Side-chain substitutions in a minibinder against a Herpetosiphon FMN-binding protein

The target is a pyridoxamine 5'-phosphate oxidase-related FMN-binding protein from Herpetosiphon, possibly a single domain of it.

Target sequence: MQDQTTTQQNISKVAEQLKGFKLAMLTTVASDNSLHSRPMVVQQKEFDGDLWFMTGRDSGKIAELSQSKQVNVAFVDVDDSRYVSLSGTGQIVDDRAKIKELWTPLAKAWFKDENDPNIVLIKVEPQIVEYWDTPNSTFVQVAGFLSALVTGERPEIGEHGKVKL

Starting design, an 82-residue helical minibinder: GKFDKKYFLSYLDYILELFEKIKDKEKIFKAFDLYAEFEQNPKLDSDEIDKKIDKLADIAWDKYKEELKKSKFFKILEYSYQ

The site on the target includes a helical stretch from P105 to W110, strand residues such as L23, V41 and M54, and loops carrying K22, Q43 and K45. All structures and outcomes here are computed, with no confirmation by experiment. Each trial alters the working design, meaning the best-ranked variant so far, and is compared with it.

1. What does F to Y at position 38, in the binder's second helix, do? Prediction: the modelled interaction gets much stronger, and this variant becomes the working design. The phenylalanine has no lasting contact with the target, whereas the tyrosine lies against target K22. Binder E39 also reaches target L23, binder D45 meets target G20, and binder D50 forms a salt bridge with target K22. The hydroxyl may make the ring a better neighbor for this polar loop, helping nearby residues settle there.

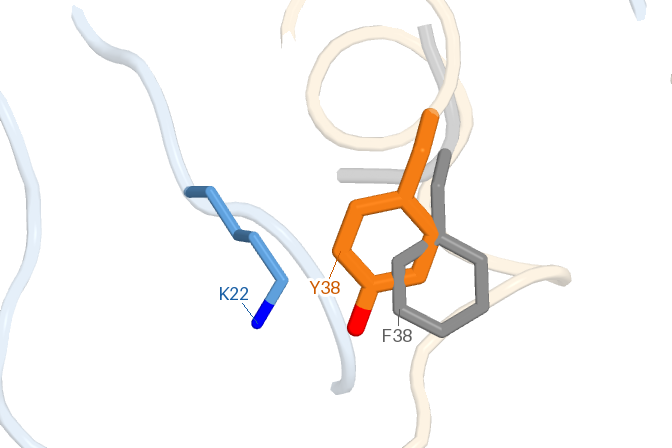
F to Y at position 38, with the old binder overlaid on the new pose, the old side chain in gray, the new one in orange and target K22 in blue. These views use one predicted model apiece and draw its polar contacts as dashes; only those that persist from model to model count as bonds in the text.

2. How does E to I at position 39, next along the helix, fare? Prediction: it ranks lower and is not kept. The glutamate touches target K22 and L23, while the isoleucine touches only L23. New backbone hydrogen bonds form elsewhere, but binder D45 and D50 lose their salt bridges to target K22. Those lost charge pairs may outweigh the gains in this variant.

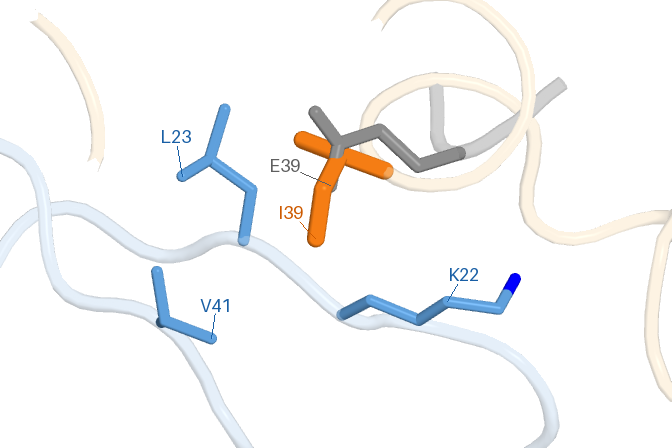
E to I at position 39, with target K22, L23 and V41.

3. What follows from A to I at position 57, in the third helix? Prediction: the substitution is predicted to weaken binding greatly, so alanine stays. Both side chains rest on target P105 and L106, but with isoleucine the binder shifts. It gains contacts around target T104 to L106, while binder Y38 and E39 leave the patch formed by target K22 and L23. Isoleucine branches close to the backbone, a shape that may be awkward here.

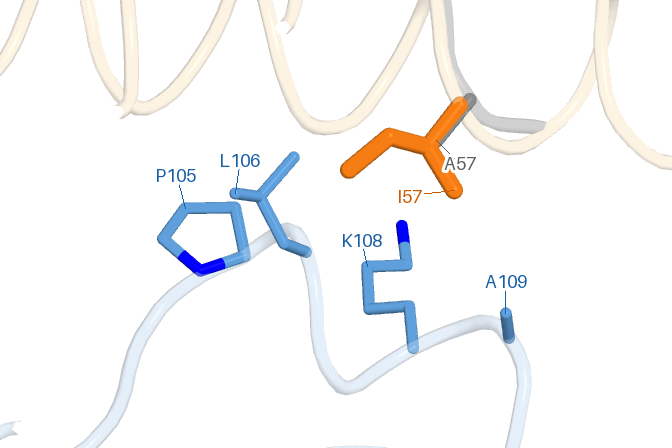
A to I at position 57, with the old binder overlaid on the new pose beside target P105, L106, K108 and A109.

4. What about D to W at position 58, in the same helix? Prediction: the variant ranks far worse and is set aside. The aspartate lies against target P105 and forms a salt bridge with target K108. Tryptophan touches both but cannot pair with the charge. Its large, rigid ring may suit this spot poorly, though the trial does not separate added bulk from lost charge.

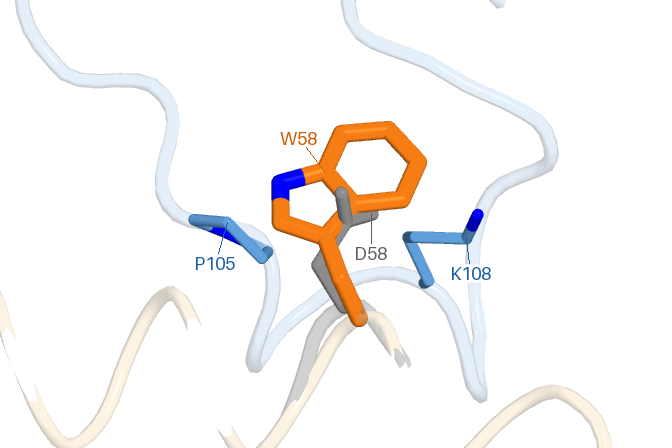
D to W at position 58, with target P105 and K108.

5. How does the design respond to F to L at position 74, in the fourth helix? Prediction: the modelled interaction gets much weaker, and phenylalanine is retained. The ring sits against target W110, whereas leucine contacts target L106 instead. Farther off, binder Y38, E39 and P42 lose contact with target K22, L23 and G20, respectively. The aromatic pairing probably helps orient the whole binder in a way the smaller side chain cannot.

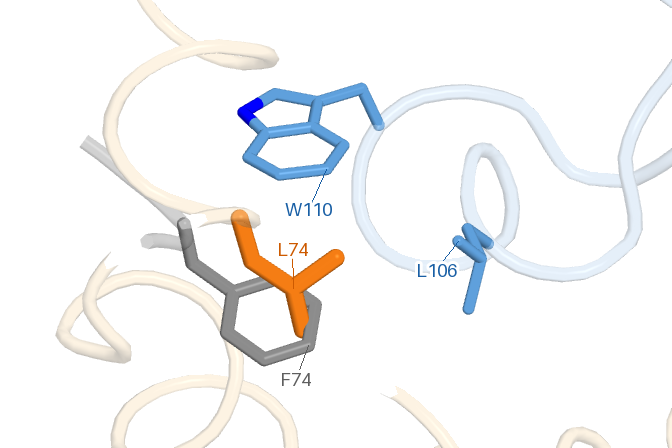
F to L at position 74, with target L106 and W110.

6. What is the effect of D to E at position 50, in the third helix? Prediction: it ranks far lower, leaving the working design as it is. The aspartate forms salt bridges with target K22 and K45, but the glutamate finds no stable partner. Binder D47 also loses its bridge to target K45. Because the charge is unchanged, the extra methylene probably misplaces the carboxylate.

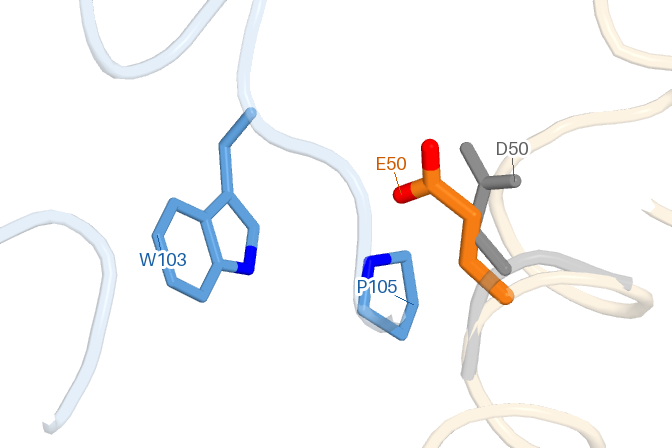
D to E at position 50, with the old binder overlaid on the new pose and target W103 and P105 drawn.

7. What happens with Y to Q at position 38? Prediction: the variant ranks far worse, so tyrosine stays. Tyrosine leans on target K22, while the glutamine variant cannot be placed reliably enough to read its contacts. Considered alongside the original phenylalanine, this suggests that the position benefits from a ring and a polar tip together.

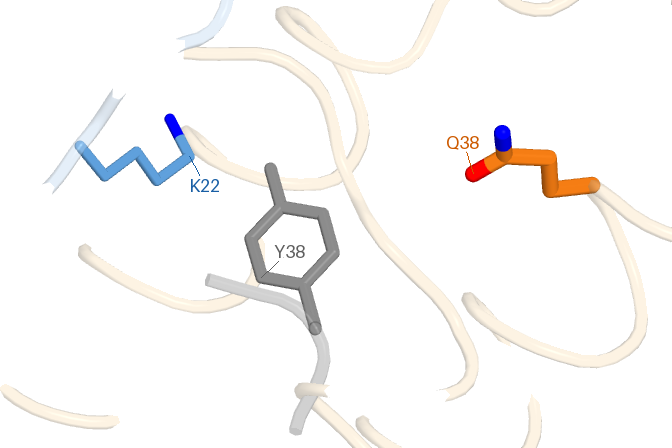
Y to Q at position 38 near target K22, with the variant overlaid on the earlier design's pose.

8. Where does L to F at position 77, in the fourth helix, lead? Prediction: binding is expected to weaken sharply, and the substitution is dropped. Either residue touches target V41, L106 and W110, but with phenylalanine the binder moves, and its Y38 and E39 lose their hold around target K22 and L23. The larger ring seems to fit only by displacing the rest of the interface.

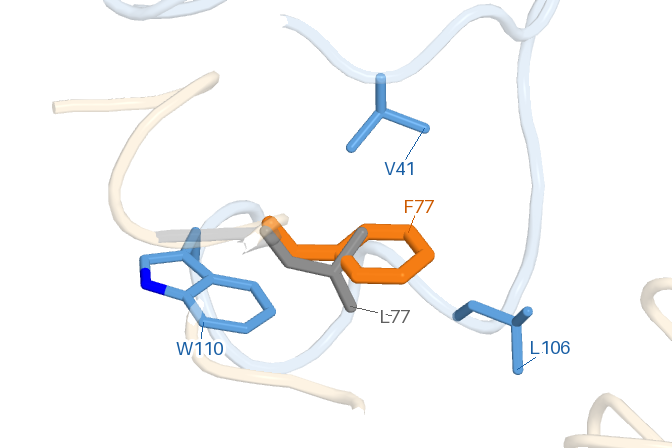
L to F at position 77, with target V41, L106 and W110.

9. What comes of combining L to N at position 18 with E to I at position 39? Prediction: the pair ranks higher, and both enter the working design. Position 18, in the first helix, makes no persistent target contact before or after. Isoleucine now touches both target K22 and L23, as glutamate does. Binder N41 and Q82 gain hydrogen bonds to target D79 and K61, respectively, while binder L77 loses contact with target V41 and W110. Since the isoleucine alone ranks lower in trial 2, the asparagine appears to make the difference, although the contacts do not show how.

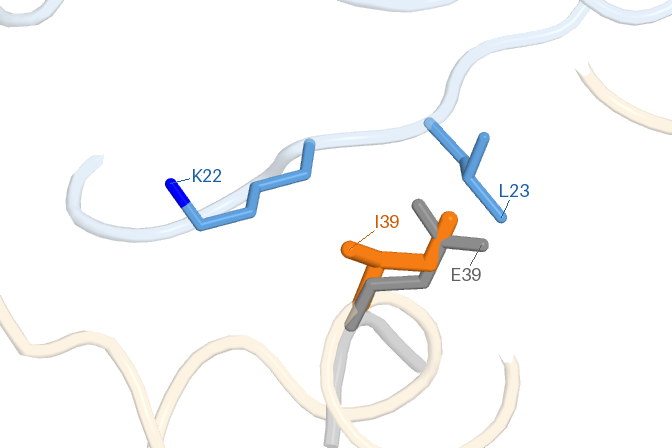
E to I at position 39, with target K22 and L23.

10. How does W to I at position 61, in the third helix, turn out? Prediction: it is predicted to strengthen binding and is carried forward. Tryptophan contacts target K108 and A109, and isoleucine keeps both while adding target L106. Binder K69 now reaches target A109 and W110, and binder F32 replaces binder Y35 against target L106. The smaller hydrophobic side chain may let the helices fit together more snugly.

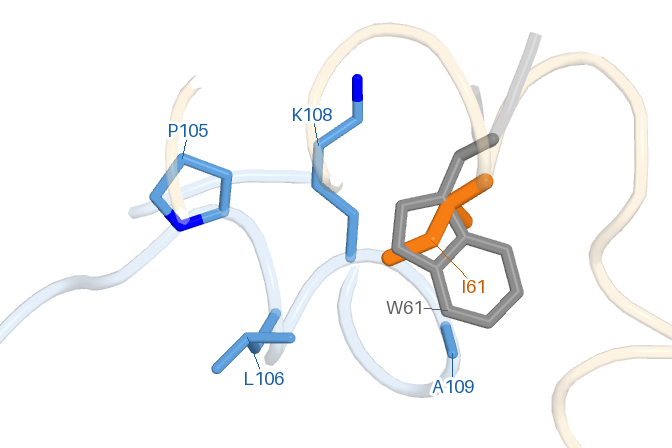
W to I at position 61, with target P105, L106, K108 and A109.

11. What does S to D at position 46, in a binder loop, bring? Prediction: the ranking is about level, and serine stays. Its hydrogen bond to target K22 disappears, and the aspartate makes no regular contact in its place. That bond appears dispensable, and placing an acid near a lysine does not guarantee a salt bridge.

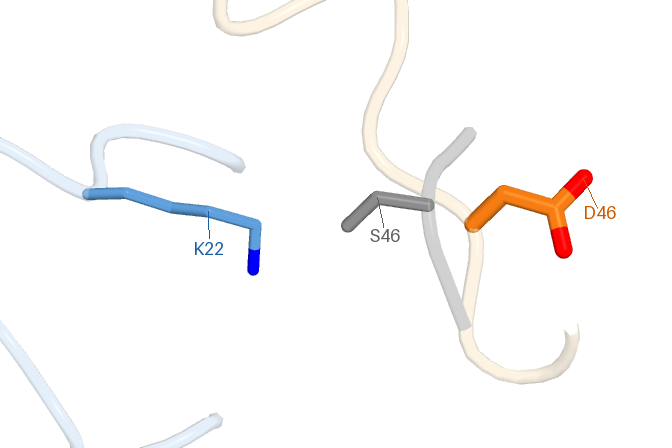
S to D at position 46, with target K22.

12. What results from D to N at position 62 together with I to T at position 76? Prediction: the modelled interaction is essentially unchanged, and neither is adopted. In the third helix, asparagine turns a salt bridge with target K108 into a hydrogen bond. In the fourth, isoleucine only grazes target L23 and V41, and threonine just brushes L23. Both positions seem tolerant, though opposing effects could be cancelling.

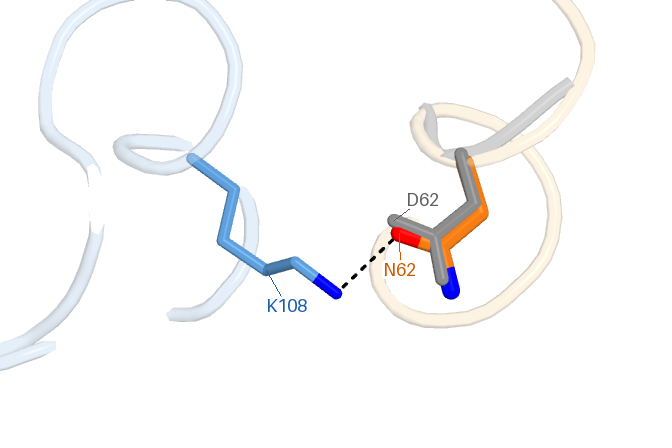
D to N at position 62, with target K108.

13. How does D to M at position 58 compare? Prediction: it ranks about the same, so aspartate remains. Methionine keeps the contact with target P105 but gives up the salt bridge and backbone hydrogen bond to target K108. The charge therefore looks optional here. This points toward shape as tryptophan's problem in trial 4, although the working design has changed since then.

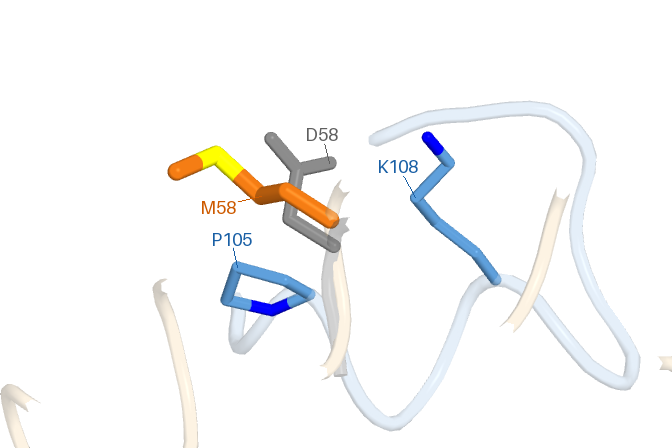
D to M at position 58, with target P105 and K108.

14. What do A to Y at position 57 and Y to L at position 81 do together? Prediction: the ranking hardly moves, and the pair is not kept. The new tyrosine contacts target K108 as well as P105 and L106. In the fourth helix, leucine loses target V41 and the hydrogen bond to target Q43. It still nestles among target M54, A107, W110 and F111, with the backbone bonds to target T55 and G56 intact. That preserved core may explain the tolerance, but neither substitution is tested alone.

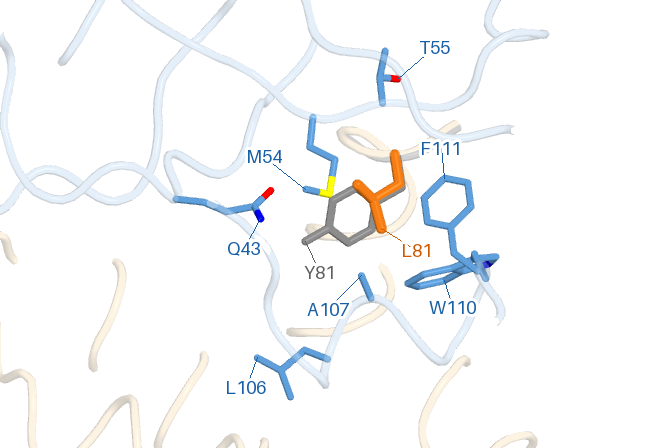
Y to L at position 81, with target Q43, M54, T55, L106, A107, W110 and F111.

15. What about Q to V at position 82, the binder's C-terminal residue? Prediction: modelled binding holds about steady, and glutamine stays. Both residues lie against target W110, while a backbone hydrogen bond moves from target S59 to K61. With the backbone supplying the polar contact, the side-chain amide probably matters little.

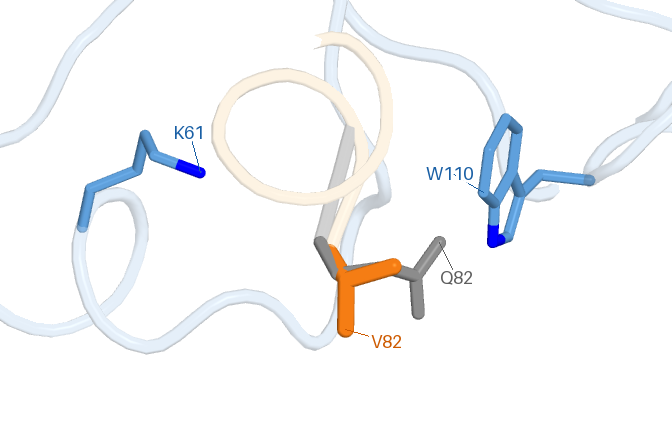
Q to V at position 82, with target K61 and W110.

16. How does P to Y at position 42, paired with A to W at position 57, fare? Prediction: the modelled interaction gets weaker, and both are set aside. The loop proline sits against target G20, F21 and D77, whereas tyrosine moves to target V78 and D79. Tryptophan touches target L106 and hydrogen-bonds to the backbone of target P105 and L106. Meanwhile binder F32 and I61 lose target L106, and binder D50 loses its bridge to target K45. These losses may explain the decline, but it cannot be assigned to either substitution.

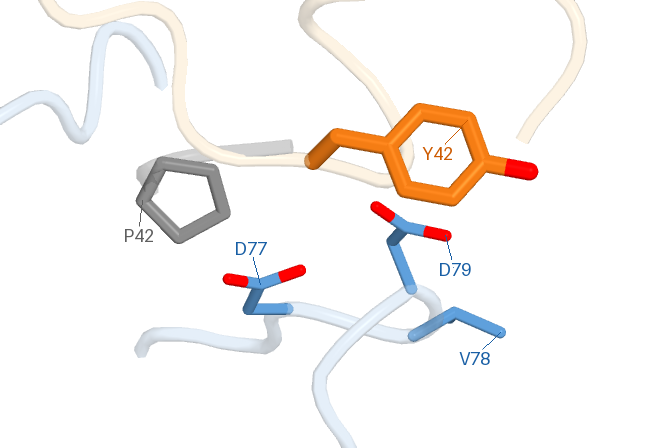
P to Y at position 42, with the old binder overlaid on the new pose beside target D77, V78 and D79.

The best design overall is the working design from trial 10, which ranks far above the start and has a confidently predicted interface. It carries L to N at position 18, F to Y at position 38, E to I at position 39 and W to I at position 61.

Final sequence: GKFDKKYFLSYLDYILENFEKIKDKEKIFKAFDLYAEYIQNPKLDSDEIDKKIDKLADIAIDKYKEELKKSKFFKILEYSYQ

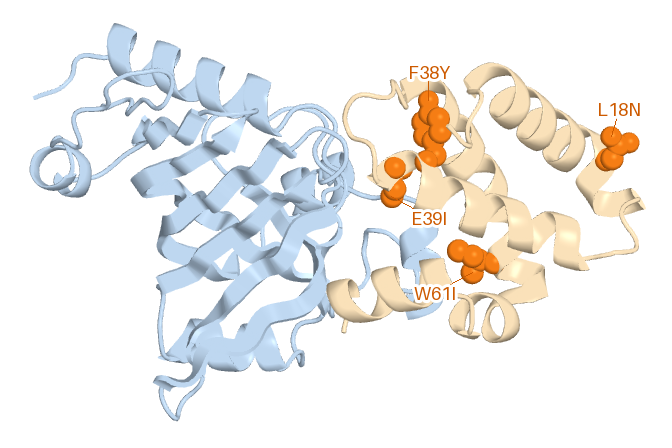
The whole final complex, with the target in pale blue, the binder in pale orange and the side chains that differ from the start as orange spheres.

Against this target, the predictions favor closely fitted hydrophobic side chains around target P105 to W110. On the binder, that means an aromatic ring at position 74, leucine at 77 and isoleucine in preference to tryptophan at 61. Alanine serves at 57, although tyrosine is tolerated there in one pairing. Position 81 suits a side chain that fills the hydrophobic patch by target M54, A107, W110 and F111 while its backbone bonds to target T55 and G56.

Near target K22, L23 and K45, the predictions favor a binder with tyrosine at 38 and the short acid aspartate at 50, with isoleucine at 39 favored only alongside asparagine at 18. Binder positions 46, 62, 76 and 82 appear more forgiving, and 58 accepts methionine. The substitutions to avoid are glutamine at 38, glutamate at 50, isoleucine at 57, tryptophan at 58, leucine at 74, phenylalanine at 77, and tyrosine at 42 combined with tryptophan at 57. Several of these keep or add contacts on the target's helix while loosening those around target K22, so the favored binder is one that holds both regions at once.